Scientist: The target is a blue-light sensor from Dokdonia, of the family that uses FAD, and the sequence may be one domain of it.

Target: MLYSICYVSTLSNTLEDNELKELFDFCSSKNISKGITGVLLHNSGNFLQYFEGDEVRIKELYYSKIKKDTRHKNIITLFEKTIDVQYFTGYEAGFTSIIGENQTRSLRSYLNLLNYLDSAEMEALSKTVNSFLSAG

Starting minibinder, 89 residues: DSPTQMMLKGALEFHIGILKMFLPVAKETDDKEDLENMKNFLKDFEKDMKKIQKKDGKYINKEIDNLYKEFYKYLKEVQKVVKKKLAKF

Computed backbone of the complex, before any changes:
């Protein structure tokens, strides 16, 4: 079964831009090795993450690791749902930093795919990500 | 729009988008721990936005001002729901 989770959280401590990039790169490389796809957005110390993959691995990662990670706090699940396909191709394609990156076109293509989903949660996620990309 | 104005719009729209997704979750949950996390998240969210507003206030135009009004509208609505539900514990 494929599964997806969307959550928000706040950094426990202010990080310099290089420390933030190291954190994103570590999360991205680890998720790729587990067949996890998605997007991680950050602005002003606040994270929005959507990730998808095998249901057992997604739930284990979220409830056993992410929710227990002291590098962030105030973790709120926005939604969890089963999915028929993984909508993102690779985690690095959905990774966007506040510094501005070259992956905007690939991410916009994924957001357009998400708009075909008749789901209020996915529509809200798509609009939020698209707004973030348009500003940057 | 200047580069600073574009970044400010993006930050506002990001924060507003999260608040819009937050509202139905706040209305549906009866978990005290979730509500406490929401309360703290919203407190930090407001603090971050006020810091941005203070830092970049000279770049505020009519469109950005309307985005600030929209942010505080949704923030207050979610905070009201969370506070009301926490009062029951």
């Amino acid at each position: 079964m494929l599964y997806s989770i969307c959550y928000v959280s706040t950094l426990s401590n202010t990080l310099e831009d290089n420390e933030l990039k190291e954190l994103f790169d570590f999360c991205s490389s680890k998720n790729i090795s587990k067949g996890i796809t998605g997007v991680l957005l950050h602005n002003s110390g606040n994270f929005l993450q959507y990730f998808e993959g095998d249901e057992v691995r997604i739930k284990e990662l979220y409830y056993s690791k992410i929710k227990k990670d002291t590098r962030h706090k105030n973790i709120i699940t926005l939604f969890e749902k089963t999915i028929d396909v993984q909508y993102f191709t690779g985690y690095e394609a959905g990774f966007t930093s506040i510094i501005g990156e070259n992956q905007t076109r690939s991410l916009r293509s994924y957001l357009n795919l998400l708009n075909y989903l008749d789901s209020a949660e996915m529509e809200a996620l798509s609009k939020t990500v698209n707004s973030f990309l348009s500003a940057g | 729009d200047s580069p600073t104005q574009m970044m400010l719009k993006g930050a506002l729209e990001f924060h507003i988008g999260i608040l819009k997704m937050f509202l139905p979750v706040a209305k549906e949950t009866d978990d005290k721990e979730d509500l406490e996390n929401m309360k703290n998240f919203l407190k930090d969210f407001e603090k971050d936005m006020k810091k941005i507003q203070k830092k970049d206030g000279k770049y505020i135009n009519k469109e950005i001002d309307n985005l600030y009004k929209e942010f505080y509208k949704y923030l207050k609505e979610v905070q009201k729901v969370v506070k009301k539900k926490l009062a029951k514990f």

What is the site like?

Colleague: It combines strands, helices and loops, with hydrophobic residues such as Val8, Ile76 and Leu78 and polar ones such as Asn43, Lys73 and Asn74. The binder meets it with helices 1 and 2. All structures and outcomes here are computed, not measured.

Scientist: Call the best design so far the reference. How does binder asparagine 40 to serine fare?

Colleague: It scores level with the start, which remains the reference. Either side chain on helix 2 only grazes target Asn74, so little seems at stake.

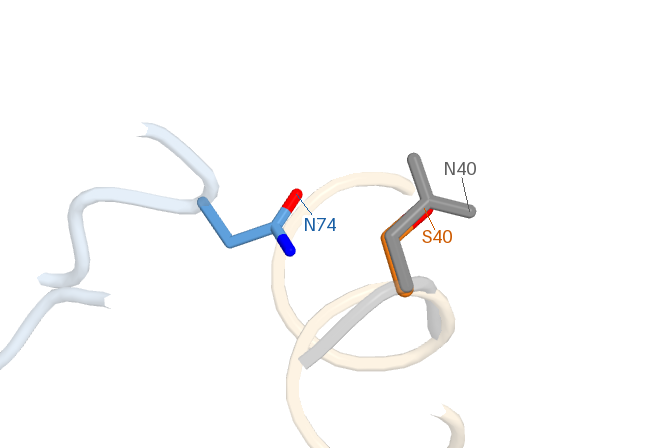
Asparagine 40 to serine beside target Asn74, with the old side chain gray, the new orange and the target blue. The close-ups each come from a single predicted structure, whose polar contacts are dashed; the discussion ignores those that don't recur across predictions.

Scientist: Phenylalanine 14 to threonine, with glycine 17 to threonine?

Colleague: The pair scores far below the reference and cannot be placed reliably. On helix 1, Phe14 had rested against target Leu41, Asn43, Leu48 and Phe132, while Gly17 skimmed Thr128. Losing the ring may empty a hydrophobic patch, but either replacement could be responsible.

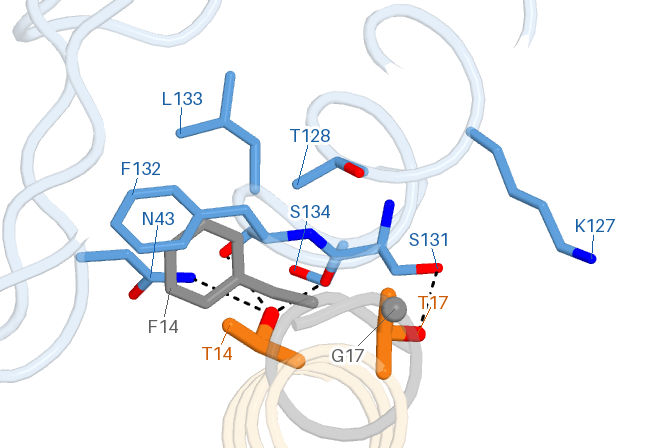
Phenylalanine 14 and glycine 17 to threonine, near target Asn43, Thr128 and Phe132.

Scientist: What about phenylalanine 22 to tyrosine and asparagine 37 to threonine?

Colleague: Far inferior by the score, with an uncertain pose. Phe22 on helix 1 had met target Val8 and Ile76, and Asn37 on helix 2 had met Asn74 and Ile76. A hydroxyl may suit the greasy patch poorly, or threonine may fit badly.

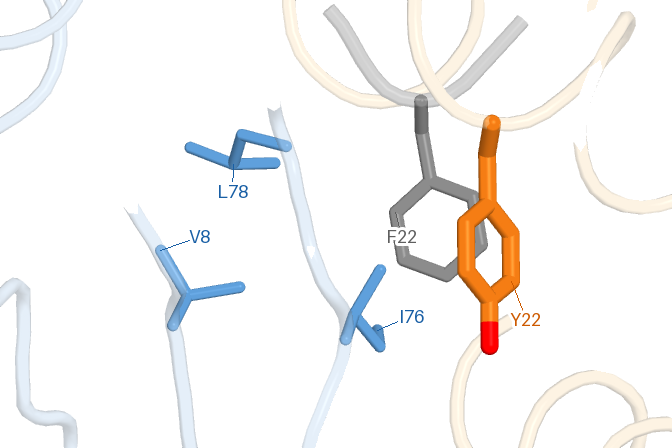
Phenylalanine 22 to tyrosine, with target Val8, Ile76 and Leu78.

Scientist: And asparagine 37 to phenylalanine with aspartate 48 to leucine?

Colleague: This trial scores far below the reference, leaving no dependable structure. Asp48 on helix 2 had only brushed target Ser44, so I suspect the bulky ring at the more engaged position 37.

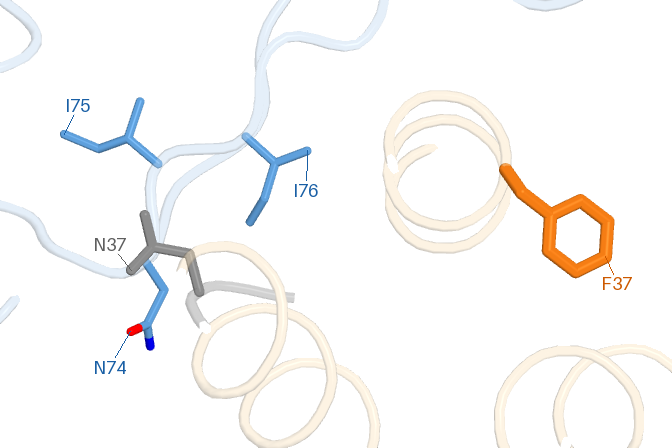
Asparagine 37 to phenylalanine, laid onto the earlier pose beside target Asn74, Ile75 and Ile76.

Scientist: Histidine 15 to glutamine, plus phenylalanine 41 to serine?

Colleague: About equal by the score, so neither is kept. Position 15 on helix 1 stays marginal. On helix 2, Phe41 had leaned on target Val8, Ser9, Asn74 and Ile76, whereas serine hardly reaches the surface. The contacts don't explain why that loss is tolerated.

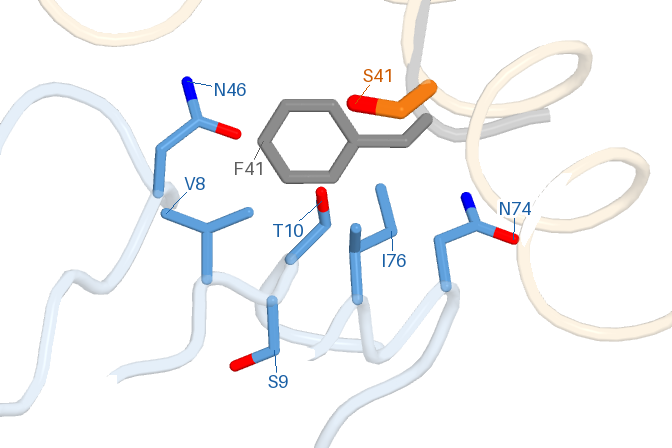
Phenylalanine 41 to serine, with target Val8, Ser9, Asn74 and Ile76.

Scientist: What does phenylalanine 45 to methionine do?

Colleague: It scores far above the start and becomes the reference. Phe45 on helix 2 had pressed against target Asn46. Methionine makes no lasting target contact, and binder Phe14 now reaches Asn46. Perhaps replacing a rigid ring with a flexible chain lets the neighbors settle.

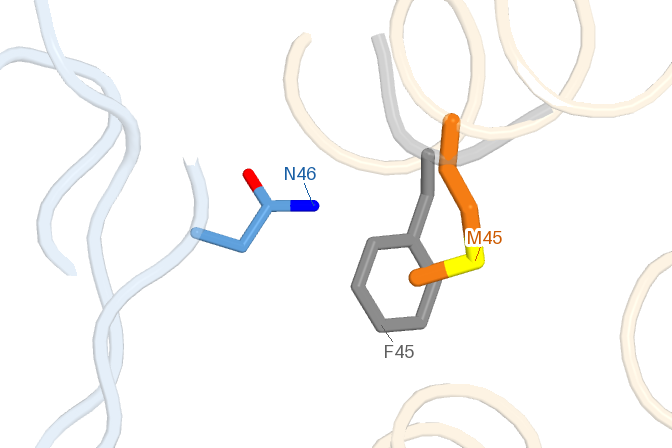
Phenylalanine 45 to methionine, near target Asn46.

Scientist: From there, alanine 11 to valine?

Colleague: The score is essentially unchanged, and alanine stays. Both side chains sit on helix 1 at the fringe of target Asn43 and Ser44, so the extra methyl groups apparently add little.

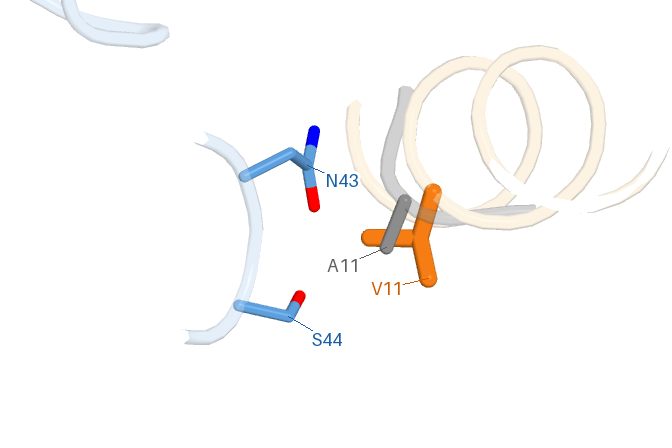
Alanine 11 to valine, beside target Asn43 and Ser44.

Scientist: Methionine 38 to isoleucine with phenylalanine 41 to leucine?

Colleague: That is far inferior by the score, and its placement is unresolved. Both original helix 2 residues had touched target Ile76. The replacements remain hydrophobic, which suggests shape matters, though their effects can't be separated.

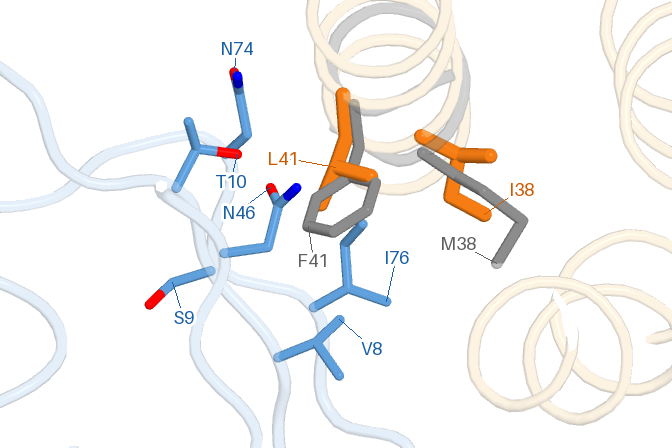
Methionine 38 to isoleucine and phenylalanine 41 to leucine, near target Val8 and Ile76.

Scientist: How about phenylalanine 41 to methionine and aspartate 44 to glutamine?

Colleague: They roughly tie with the reference, which stands. Methionine preserves most of the ring's contacts. Glutamine, also on helix 2, gives up a salt bridge to target Lys73 and a hydrogen bond to Asn74, so those links look dispensable here.

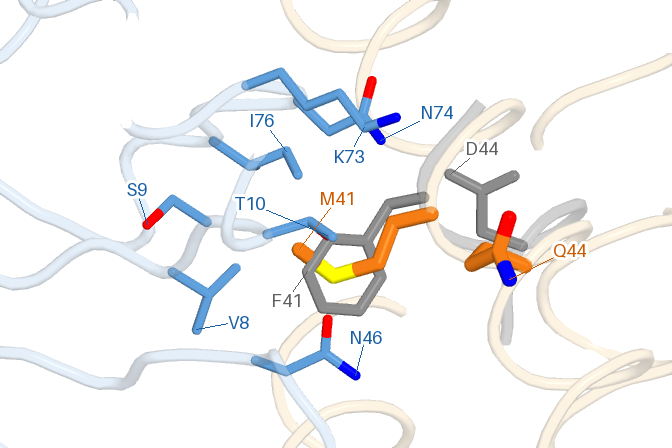
Phenylalanine 41 to methionine and aspartate 44 to glutamine, with target Val8, Lys73 and Asn74.

Scientist: Methionine 21 to arginine, together with phenylalanine 41 to tryptophan?

Colleague: The variant scores far below the reference, without a trustworthy pose. Met21 on helix 1 had nestled among target Leu78, Ala124, Leu125 and Thr128. Burying a charge there could be costly, and tryptophan might crowd the strands.

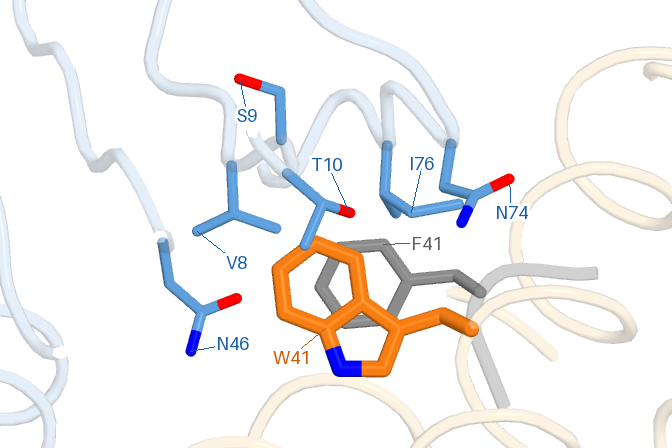
Phenylalanine 41 to tryptophan, near target Val8, Asn46 and Ile76.

Scientist: What happens with asparagine 37 to valine alone?

Colleague: By the score it is far inferior. Valine still touches target Asn74 and Ile76, but loses asparagine's contact with Ile75, including a hydrogen bond to its backbone. The small amide probably matters, which also fits the threonine and phenylalanine trials.

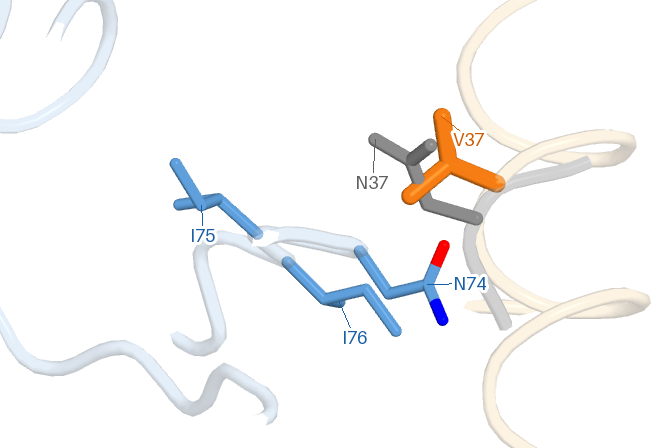
Asparagine 37 to valine, with target Asn74, Ile75 and Ile76.

Scientist: Glutamate 13 to tyrosine and phenylalanine 22 to leucine?

Colleague: This pair scores above the reference, and both carry forward. On helix 1, Tyr13 lies against target Ser131 and Ala135, which glutamate scarcely reached. Leu22 keeps target Ile76 but loses Val8 and Leu78, and binder Asn37 slips off Ile76. The added aromatic surface may help, though neither replacement is isolated.

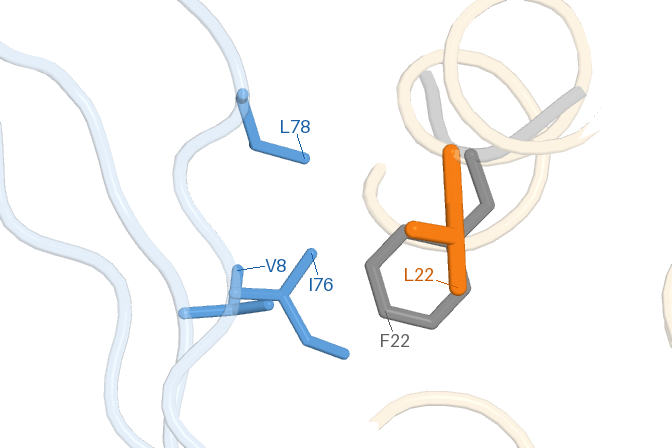
Phenylalanine 22 to leucine, with target Val8, Ile76 and Leu78.

Scientist: Then lysine 20 to phenylalanine with methionine 21 to leucine?

Colleague: Superior by the score, making this the reference. Lys20 on helix 1 had no stable partner, whereas phenylalanine meets target Glu121, Met122 and Leu125, plausibly covering hydrophobic surface. Leu21 keeps target Leu78 and trades its other partners for Leu117 and Met122.

Elsewhere, binder Met6 and Lys9 take over target Phe132 from Phe14, Met6 gains a backbone hydrogen bond to target Gln103, and binder Tyr13 leaves Ser131. The gain may reflect this whole rearrangement.

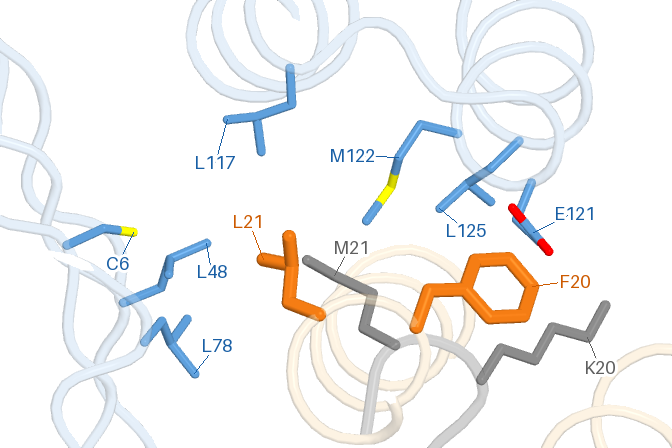
Lysine 20 to phenylalanine and methionine 21 to leucine, among target Leu78, Leu117, Met122 and Leu125.

Scientist: Proline 3 to leucine?

Colleague: It scores on a par with the reference and isn't adopted. Proline, early in helix 1, sits against target Ile99. Leucine loosens that contact, apparently at little cost.

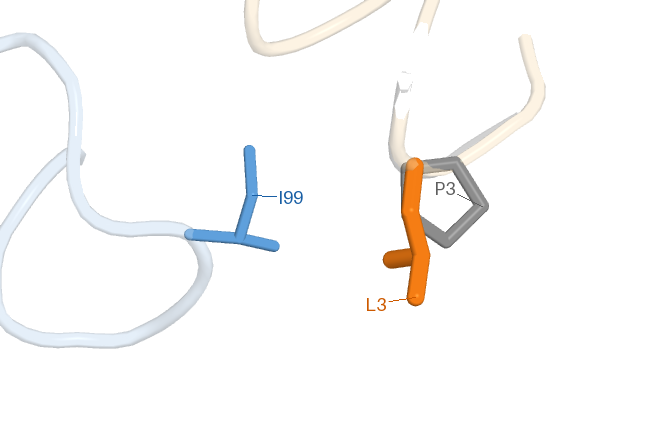
Proline 3 to leucine, beside target Ile99.

Scientist: What of histidine 15 to arginine and glycine 17 to tyrosine?

Colleague: Together they score below the reference. Arginine adds hydrogen bonds to target Asn43, and tyrosine engages target Leu114 and Leu125, where glycine made only glancing contacts. However, binder Met6 loses its bond to target Gln103, and binder Phe14 loses target His42. The larger side chains may nudge helix 1 out of place.

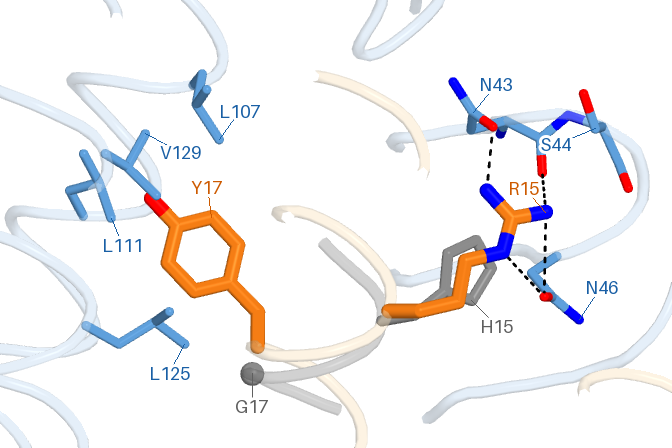
Histidine 15 to arginine and glycine 17 to tyrosine, near target Asn43, Asn46 and Leu125.

Scientist: Aspartate 48 to threonine?

Colleague: No real difference in score, so aspartate remains. Either residue just skirts target Ser44, suggesting the charge matters little.

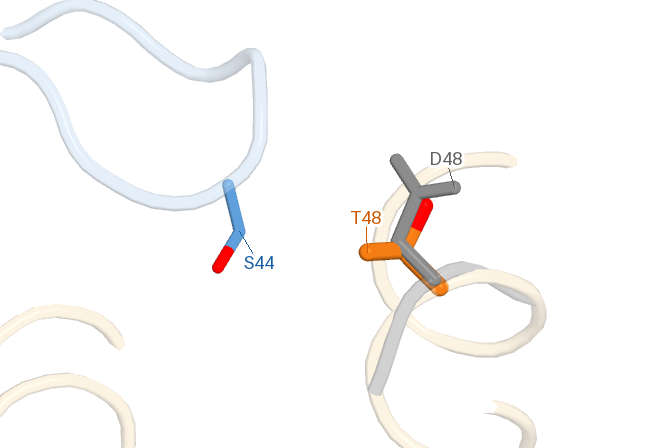
Aspartate 48 to threonine, beside target Ser44.

Scientist: And lysine 9 to arginine?

Colleague: The two score alike, and lysine is retained. Both long, positive side chains lie along target Phe132, probably doing the same job.

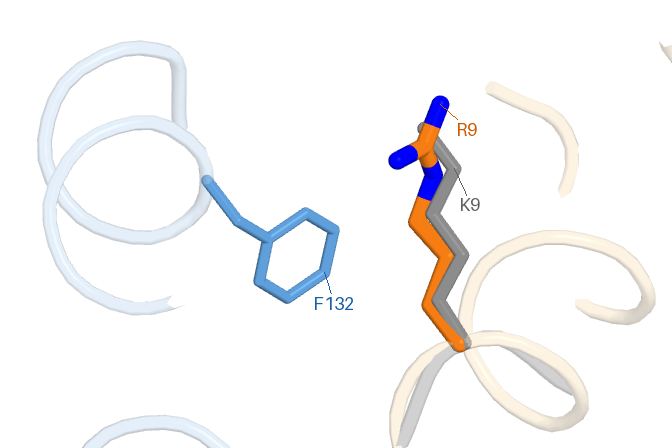
Lysine 9 to arginine, with target Phe132.

Scientist: Alanine 11 to methionine, with leucine 21 to methionine?

Colleague: That is superior by the score and becomes the reference. Met11 settles against target Asn43, which alanine only approached. Met21 keeps target Leu78, Leu117 and Met122 and adds Leu48. Longer, unbranched chains may fill both spaces better, but the credit can't be divided.

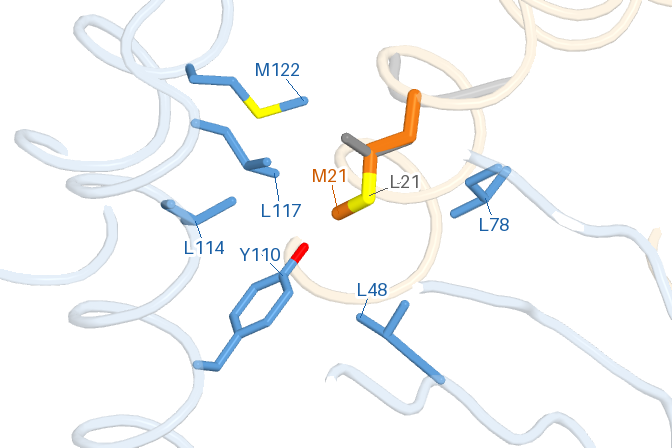
Leucine 21 to methionine, among target Leu48, Leu78, Leu117 and Met122.

Scientist: Methionine 21 to tyrosine and methionine 38 to tryptophan?

Colleague: They score far below the reference. Tyr21 exchanges target Leu48 for Phe79, and Trp38 still meets target Ile76. Binder Ile16 and Phe41 even gain target Leu125 and Asn74, respectively. The contacts don't explain so large a drop, though the rings may strain the fit.

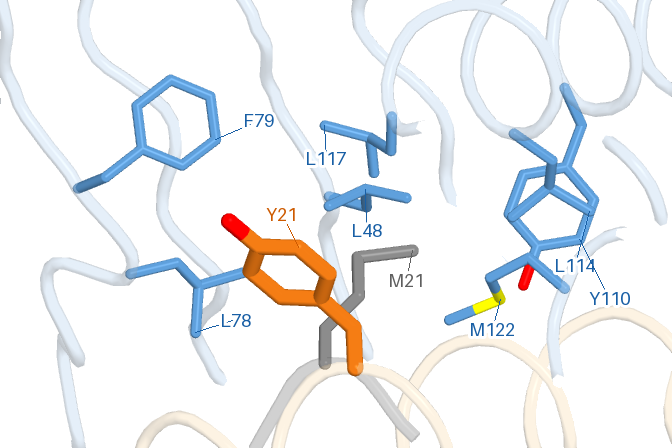
Methionine 21 to tyrosine, with target Leu48, Leu78, Phe79 and Met122.

Scientist: Which design is best overall?

Colleague: The one carrying Met11, Tyr13, Phe20, Leu22 and Met45, with position 21 back at methionine. It scores far above the start, and its interface is predicted with confidence.

Its sequence: DSPTQMMLKGMLYFHIGILFMLLPVAKETDDKEDLENMKNFLKDMEKDMKKIQKKDGKYINKEIDNLYKEFYKYLKEVQKVVKKKLAKF

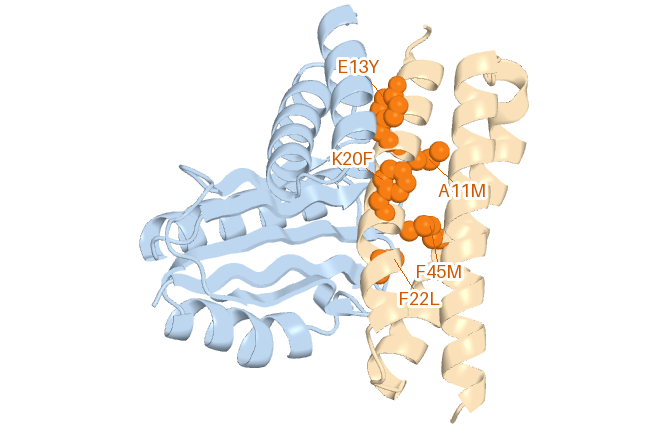
The final complex, with the target pale blue, the binder pale orange and side chains that differ from the start as orange spheres.

Scientist: So what does this target want from a binder?

Colleague: The predictions favor a broad hydrophobic face on helix 1. That means aromatics at binder positions 13, 14 and 20: Tyr13 against target Leu125, Val129 and Phe132, Phe14 against Leu41, Leu48 and Tyr110, and Phe20 against Met122 and Leu125. Flexible Met21 reaches among the target's leucines, Ile18, Leu22 and Val25 cover its Val8, Ile76 and Leu78, and Met11 meets its Asn43.

On helix 2, they favor Asn37, bonded to the backbone of target Ile75, and methionine over phenylalanine at 45. Single replacements support both. Binder positions 3, 9, 40 and 48 tolerate the replacements tried alone, and 41 accepts serine or methionine in paired trials.

They disfavor losing the amide at 37. Less certainly, since the evidence comes from pairs, avoid shrinking Phe14, enlarging Gly17, replacing Met38, or putting a charge or a ring at 21. Added contacts alone do not ensure stronger predicted binding.